A nanobody against a SnoaL-like domain protein

The surface this nanobody covers, on a SnoaL-like domain protein from an unclassified Amycolatopsis, takes in a helix and the strands and loops around it, mixing nonpolar side chains with charged ones. Nothing has been assayed: all structures and effects on binding are a model's predictions.

Target: METVAEQFNARINAHDLTGLGRLMSDDHRFVDTGGNVVAGKRACLAAWSEFFVAFPEYRNVVDSVTTEGSRISITGHSICPGHPALEGPARWTAVISADELVAEWHVQQG

Starting binder: DVQLVESGGGLVQPGGSLRLSCAASGDDFVPLTVGWYRQAPGKQRELVATIRIMYPPEYADSVKGRFTISRDNAKNTVYLQMNSLRPEDTAVYYCNAKRYVSRDDTEDYWGQGTLVTVSS

Predicted structure:
Amino acid sequence: METVAEQFNARINAHDLTGLGRLMSDDHRFVDTGGNVVAGKRACLAAWSEFFVAFPEYRNVVDSVTTEGSRISITGHSICPGHPALEGPARWTAVISADELVAEWHVQQG
Amino acid sequence: DVQLVESGGGLVQPGGSLRLSCAASGDDFVPLTVGWYRQAPGKQRELVATIRIMYPPEYADSVKGRFTISRDNAKNTVYLQMNSLRPEDTAVYYCNAKRYVSRDDTEDYWGQGTLVTVSS
């Protein structure tokens, strides 16, 4: 049975905005590799929409998953042909709300 | 429907610092790429710095180590911190946001500019 963080990543790989929205808390936050924060579910979905248009071949490959309380960490790497700055080892951390939704998705280079 | 408004320009002595701000309208406007350009009198507009989601910031060679671009998406604001200013940095500074409409096409949004004068 997949964790909610793994389900969230599967929606990223599918470029599935509707599925992402269903897994986000209303106060959802996205934190990118540079520490840039996008706050709010609507703003995050708008940002994902543009990202999928710009990088239609982007996907994350999962190697391992660790759960510590309300935090689920995924390690792996990202693939995006033609865009080396988006590729390579990464860590994704999901903060899970009491309602079992993703309250924060944080991307770090691995 | 998207408006960019620059602020923070002014007169400063060589070696001084200024922080430019670019505020964007709308809660849902989080463009993938934001940048600062500048245009000195009689010169062509040139790229100064860009910041793109998931990418490291990029800088023109003439400003590396002195200028820092950052963004605060909660405030719909992009900043350019300019340190160790030189007379050559005198220009009107423009904010630009690029929203991808396909892999190779963007919609560009421009502010009206803010004047920076570096003079002793």

Numbering runs sequentially along each chain, without an antibody scheme. Each mutant is made from the working design, the best one so far.

We begin with L32→V in CDR1 and R99→K in CDR3. Both original residues rest on target E50, and L32 also makes a backbone hydrogen bond to it and touches target F55. Introduced into the starting design, the pair produces a predicted loss in binding and is dropped. Valine meets target E50 and F51 but lacks the hydrogen bond, while lysine only grazes E50. Either could be responsible.

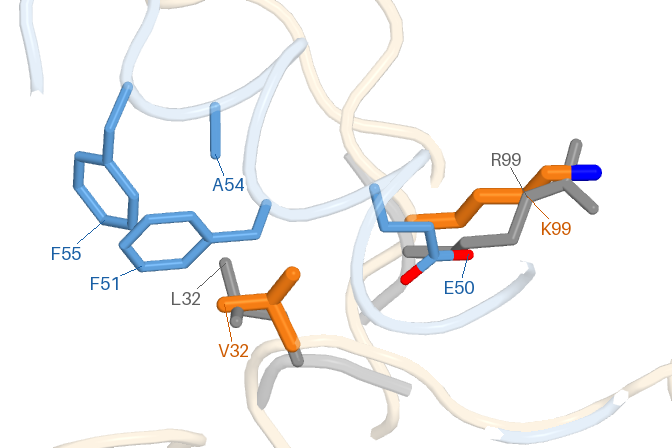
L32→V and R99→K, old side chains gray and new ones orange, with target E50, F51, A54 and F55 in blue. These views use one predicted model apiece and draw its polar contacts as dashes; the text goes by what most predictions agree on, which may be fewer bonds.

Y55→R replaces a CDR2 tyrosine that lies against target F55, A85 and L86 and hydrogen-bonds to target H83. With this mutation, predicted affinity falls sharply, so tyrosine stays. The arginine cannot be placed reliably, which suggests that the interface, as it stands, depends on the tyrosine's contacts.

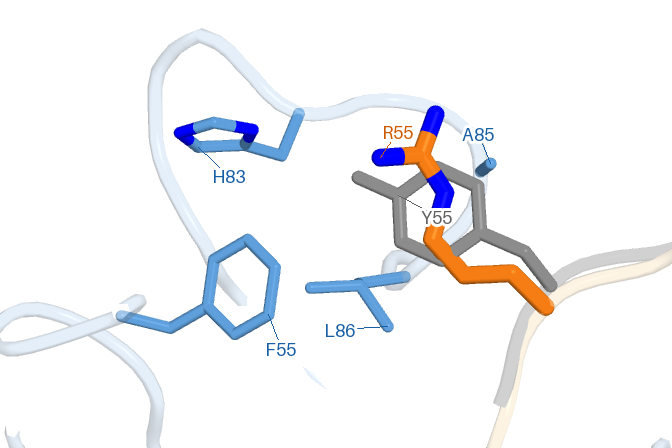
Y55→R with target F55, H83, A85 and L86.

I51→V and R99→F change a CDR2 isoleucine that brushes target N36 and the arginine on target E50. The variant is predicted to bind about equally well and is not adopted. Valine still brushes N36 and phenylalanine still covers E50, so a positive charge at binder position 99 seems dispensable.

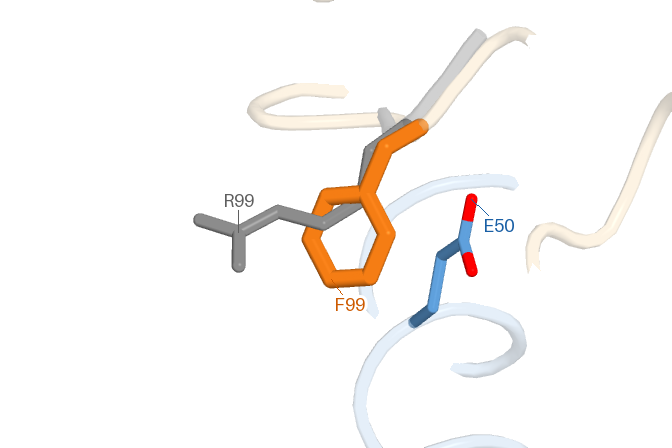
R99→F with target E50.

L32→P removes the leucine that contacts target E50 and F55 and bonds to E50 through its backbone. This variant is expected to bind far less avidly than the working design, and no dependable pose emerges. Proline has no amide hydrogen and restricts the backbone, so it may disturb both the bond and the packing.

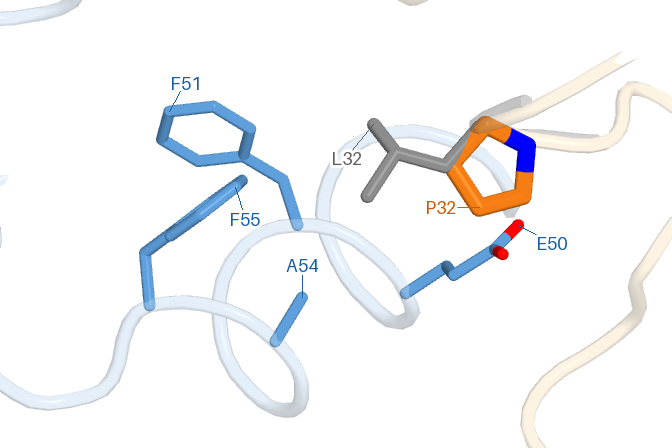
L32→P overlaid on the earlier design's pose, with target E50, F51, A54 and F55.

I51→L returns to the isoleucine at the fringe of target N36. Introduced into the working design, it produces a predicted gain in binding and is carried forward. Leucine hardly touches N36 either, and the differences lie elsewhere. Binder R103 gains a backbone-to-backbone hydrogen bond with target V53, and binder L32 moves from target F55 to F51. Binder M54 loses target F51, and binder Y55 its bond to target H83. I suspect an indirect effect on how the loops sit.

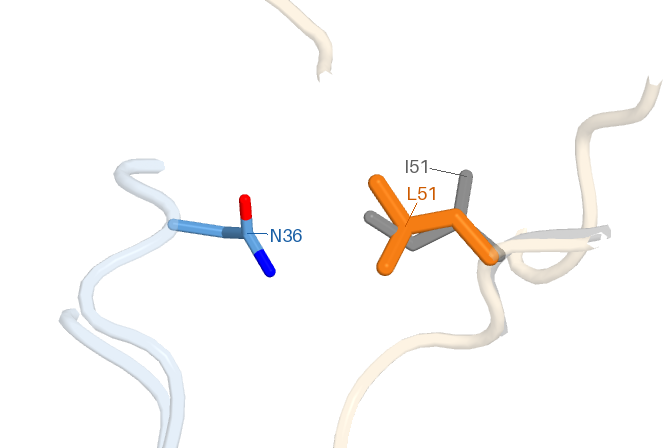
I51→L with target N36.

S102→F alters a CDR3 serine that only skims target V53 and A54. Modelled affinity drops steeply, and serine is retained. The phenylalanine makes just a glancing contact with V53. The contacts do not explain the loss, though a bulky ring may be awkward for this loop.

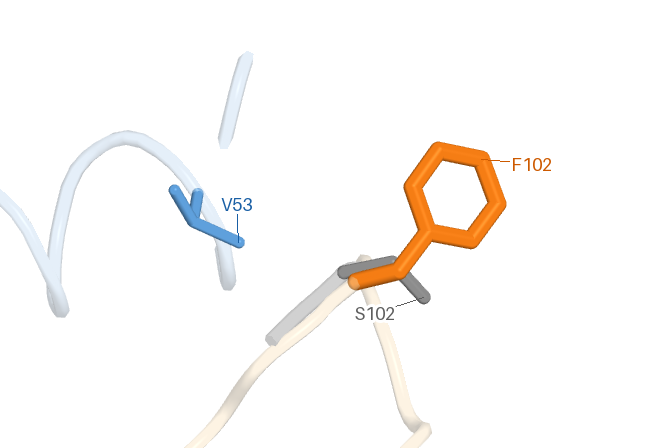
S102→F with target V53.

P31→Y replaces a CDR1 proline that scarcely reaches target E50. The variant is predicted to bind much worse and is set aside. Tyrosine settles on target A46 and A47, and CDR2 gains contacts too, but binder L32 loses its packing and hydrogen bond with target E50, and binder D28 its packing on target R42. The new contacts appear to come at the expense of more useful ones.

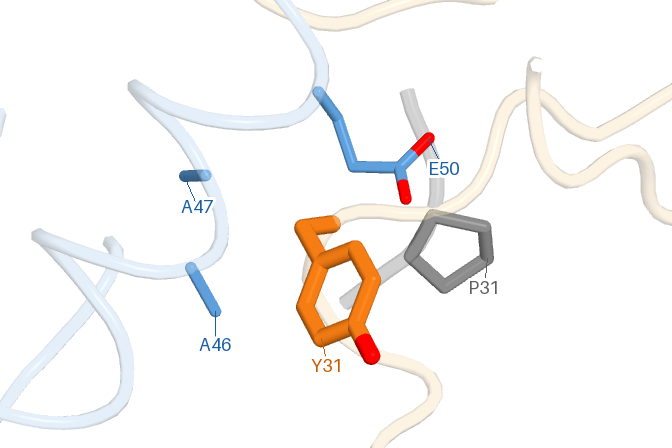
P31→Y with target A46, A47 and E50.

L32→V now comes alone, at a leucine that sits on target E50 and F51 and keeps its backbone bond to E50. The mutant is expected to bind far less avidly than the working design, and its pose is uncertain. Valine is shorter and branches next to the backbone, so it may be unable to fill the same space.

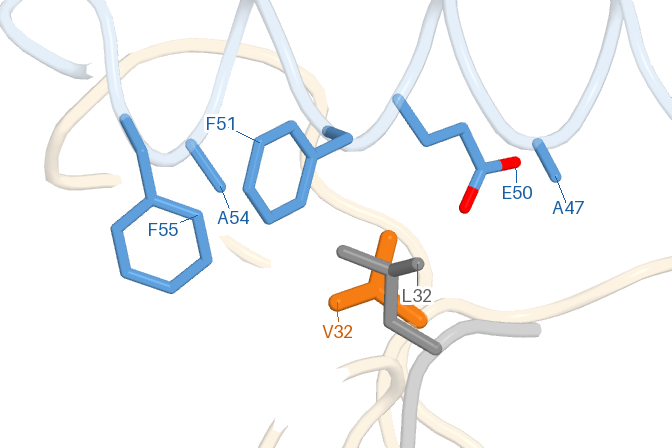
L32→V with target A47, E50, F51, A54 and F55.

S102→D puts an acid in place of the serine beside target V53 and A54. It produces no net change in predicted binding and is not kept. Aspartate stays at the margin of V53, and binder R103 loses its backbone bond to that residue. A small polar side chain seems acceptable here, even a charged one.

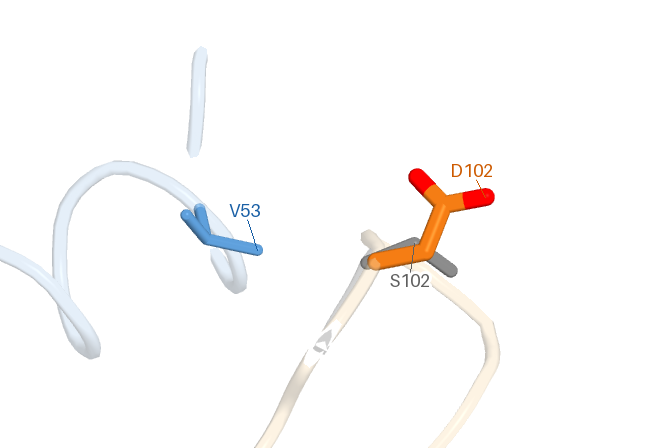
S102→D with target V53.

Y100→S trims a CDR3 tyrosine that lies on target E50 and A54, with a backbone hydrogen bond to E50. Computed affinity holds steady, and the working design is unchanged. Serine preserves all these contacts, while CDR2 trades some of its own. The backbone and the base of the side chain probably matter more here than the ring.

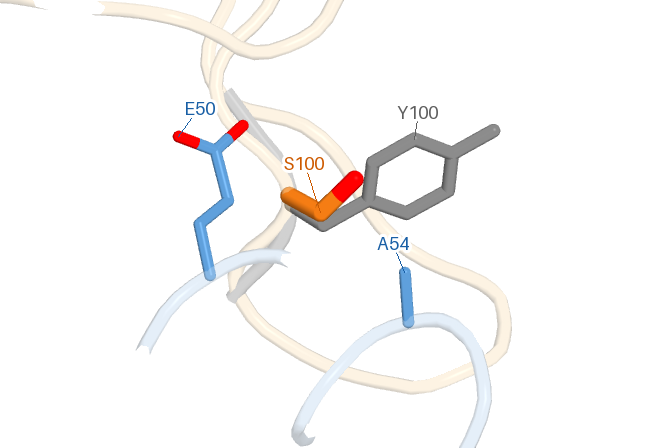
Y100→S with target E50 and A54.

R99→Y and Y100→F change neighbours that both contact target E50, with Y100 also on target A54. This variant is predicted to bind far worse, and it yields no trustworthy pose to explain why. Each position has accepted another substitution, so the trouble could be either new residue or their combination.

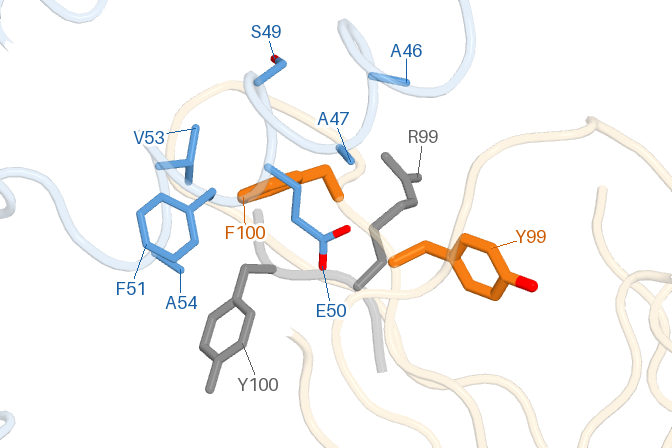
R99→Y and Y100→F overlaid on the earlier design's pose, with target residues including A47, E50, F51 and A54.

I53→F and P57→I both fall in CDR2, where the isoleucine just reaches target F30 and D32 and the proline has no lasting contact. The variant is expected to bind more avidly than the working design, and both mutations are kept. The new phenylalanine nestles among target F30, A47, W48 and F51, whereas binder I57 only grazes target N36. Binder M54 shifts its packing from target D32 and T33 to F30 and W48. Filling this aromatic patch is the plausible source of the gain, although neither mutation is tested alone.

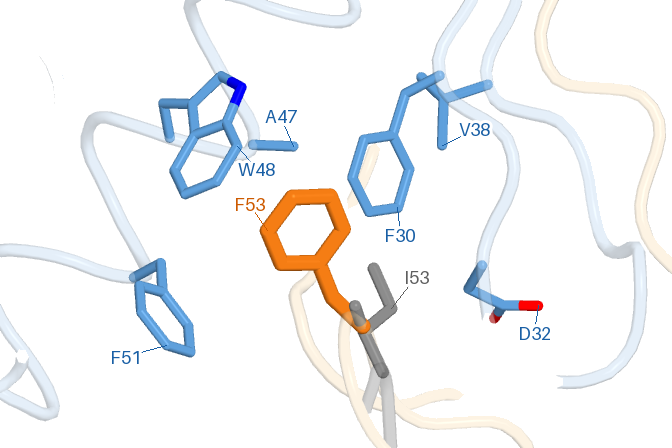
I53→F with target F30, D32, V38, A47, W48 and F51.

S102→Y revisits the serine, now in light contact with target V53 alone. Introduced into the working design, it produces a predicted loss in binding and is discarded. Tyrosine gets no better hold on V53. Binder R103 gains a backbone bond to that residue, but binder R99 comes off target E50. As with phenylalanine, the ring may unsettle the loop without finding a surface to cover.

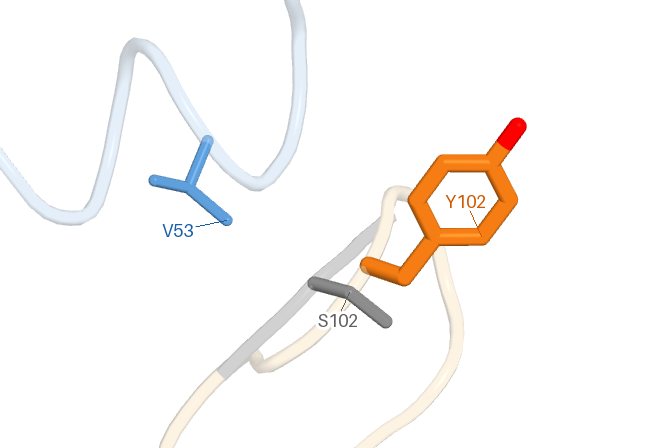
S102→Y with target V53.

M54→G and Y55→G strip away a methionine that contacts target F30, W48, F51 and Y58 and a tyrosine that covers target F55, A85 and L86. Predicted affinity falls a long way, and no reliable pose remains. Lost nonpolar packing and a floppier loop are both likely causes, though the two positions' shares cannot be separated.

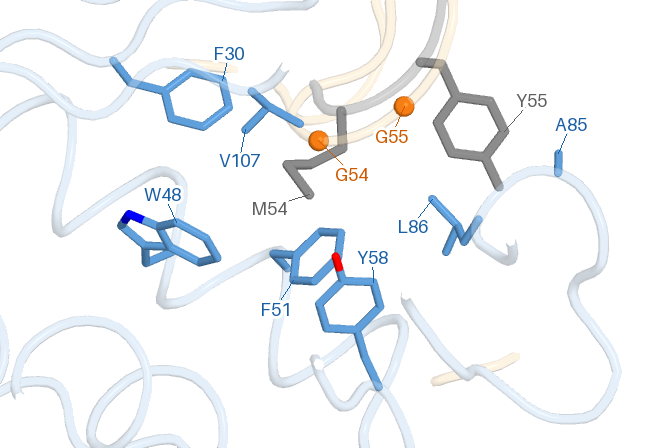
M54→G and Y55→G with target F30, W48, F51, Y58, A85, L86 and V107.

Y55→R is tried again, the tyrosine still on target F55, A85 and L86 but no longer bonded to target H83. The variant is predicted to bind better, and it becomes the working design. Arginine covers the same patch, presumably with its aliphatic stem. Binder V30 gains contact with target V38, binder L32 with target A47, and binder R103 forms its backbone bond to target V53. The mutation that did so badly in the starting design may help now because the remodelled CDR2 relies less on the tyrosine.

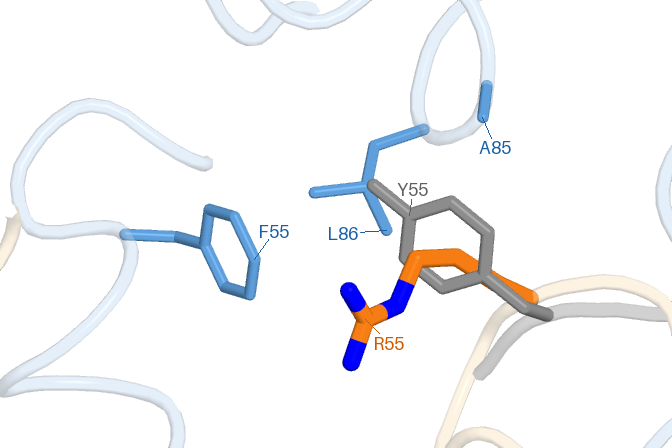
Y55→R with target F55, A85 and L86.

P31→M and L32→I change the proline at the edge of target E50 and the leucine that contacts target A47, E50 and F51. The variant is expected to bind less avidly than the working design and is dropped. Both new residues reproduce the old contacts, including the backbone bond to E50. However, binder V30 leaves target V38, binder R99 leaves target E50, and binder N73 loses its hydrogen bond to the backbone of target A39. A change in CDR1's shape may be spreading across the interface.

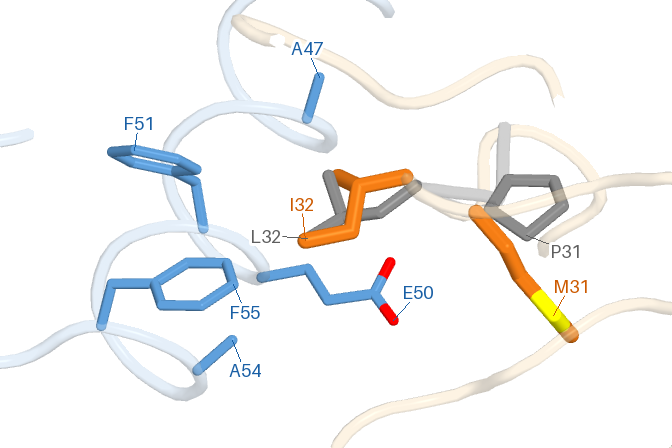
P31→M and L32→I with target A47, E50, F51, A54 and F55.

R103→G removes a CDR3 arginine that leans on target P56, forms a salt bridge with target E57 and bonds backbone to backbone with target V53. Modelled affinity falls heavily, so arginine stays. Glycine keeps none of this and merely brushes target A54, while binder L32 loses its bond to target E50. The arginine seems to anchor this edge of the site.

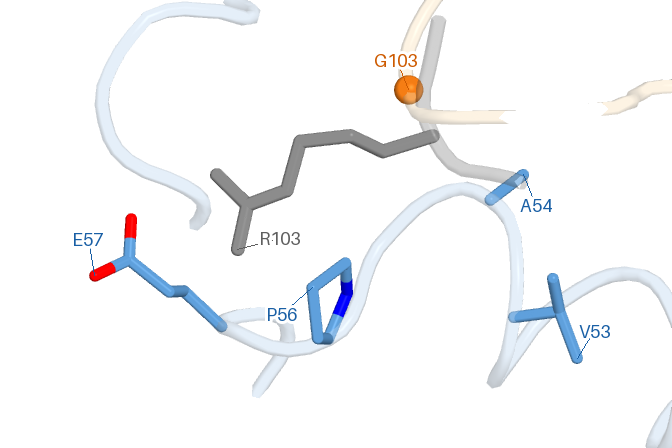
R103→G with target V53, A54, P56 and E57.

L32→N and F53→L alter the leucine on target A47, E50 and F51 and the phenylalanine among target F30, V38, A47, W48 and F51. The variant is predicted to bind much worse, and its position on the target cannot be established. A polar amide and a smaller, nonaromatic side chain could each weaken the nonpolar core, but this mutant cannot tell us which matters more.

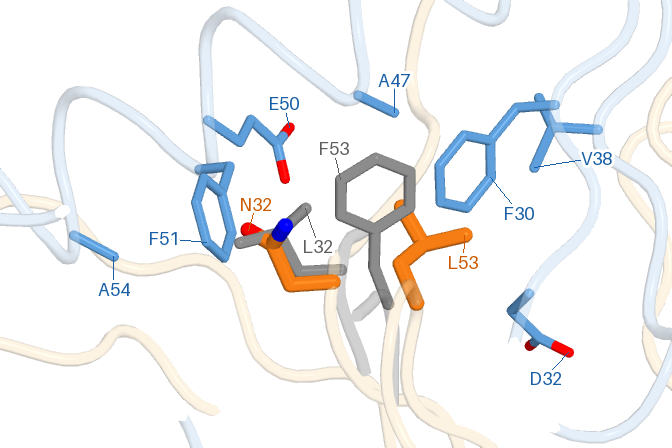
L32→N and F53→L with target F30, D32, V38, A47, E50, F51 and A54.

The best design overall carries I51→L, I53→F, Y55→R and P57→I, all in CDR2. It is predicted to bind far better than the start, and its interface is modelled with confidence.

Final binder: DVQLVESGGGLVQPGGSLRLSCAASGDDFVPLTVGWYRQAPGKQRELVATLRFMRPIEYADSVKGRFTISRDNAKNTVYLQMNSLRPEDTAVYYCNAKRYVSRDDTEDYWGQGTLVTVSS

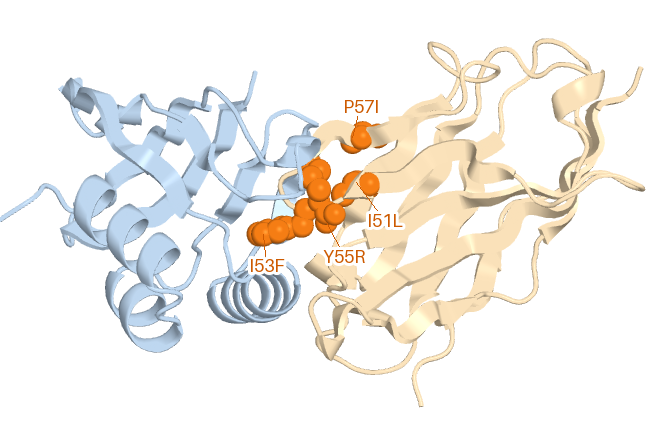
The whole final complex, target pale blue and binder pale orange, with side chains that differ from the start as orange spheres.

What the predictions favor against this target is large nonpolar side chains on its aromatic patch. Binder F53 and M54 share target F30, W48 and F51, and the methionine also reaches target Y58 and V107 and makes a backbone bond to target D32. Leucine is preferred at binder position 51, apparently for indirect reasons. Binder position 55 seems to need a side chain long enough to cover target F55, A85 and L86, with arginine beating tyrosine only after the other CDR2 changes.

Along the target's helix, the predictions favor leucine at binder position 32 and backbone hydrogen bonds from binder positions 32 and 100 to target E50, with serine serving about as well as tyrosine at 100. Salt bridges flank the site, from binder D28 to target R42 and from binder R103 to target E57, though only the arginine is tested by mutation. The things to avoid in the binder are replacing P31 or L32, putting an aromatic ring at 102, pairing tyrosine at 99 with phenylalanine at 100, and cutting R103, or positions 54 and 55 together, down to glycine.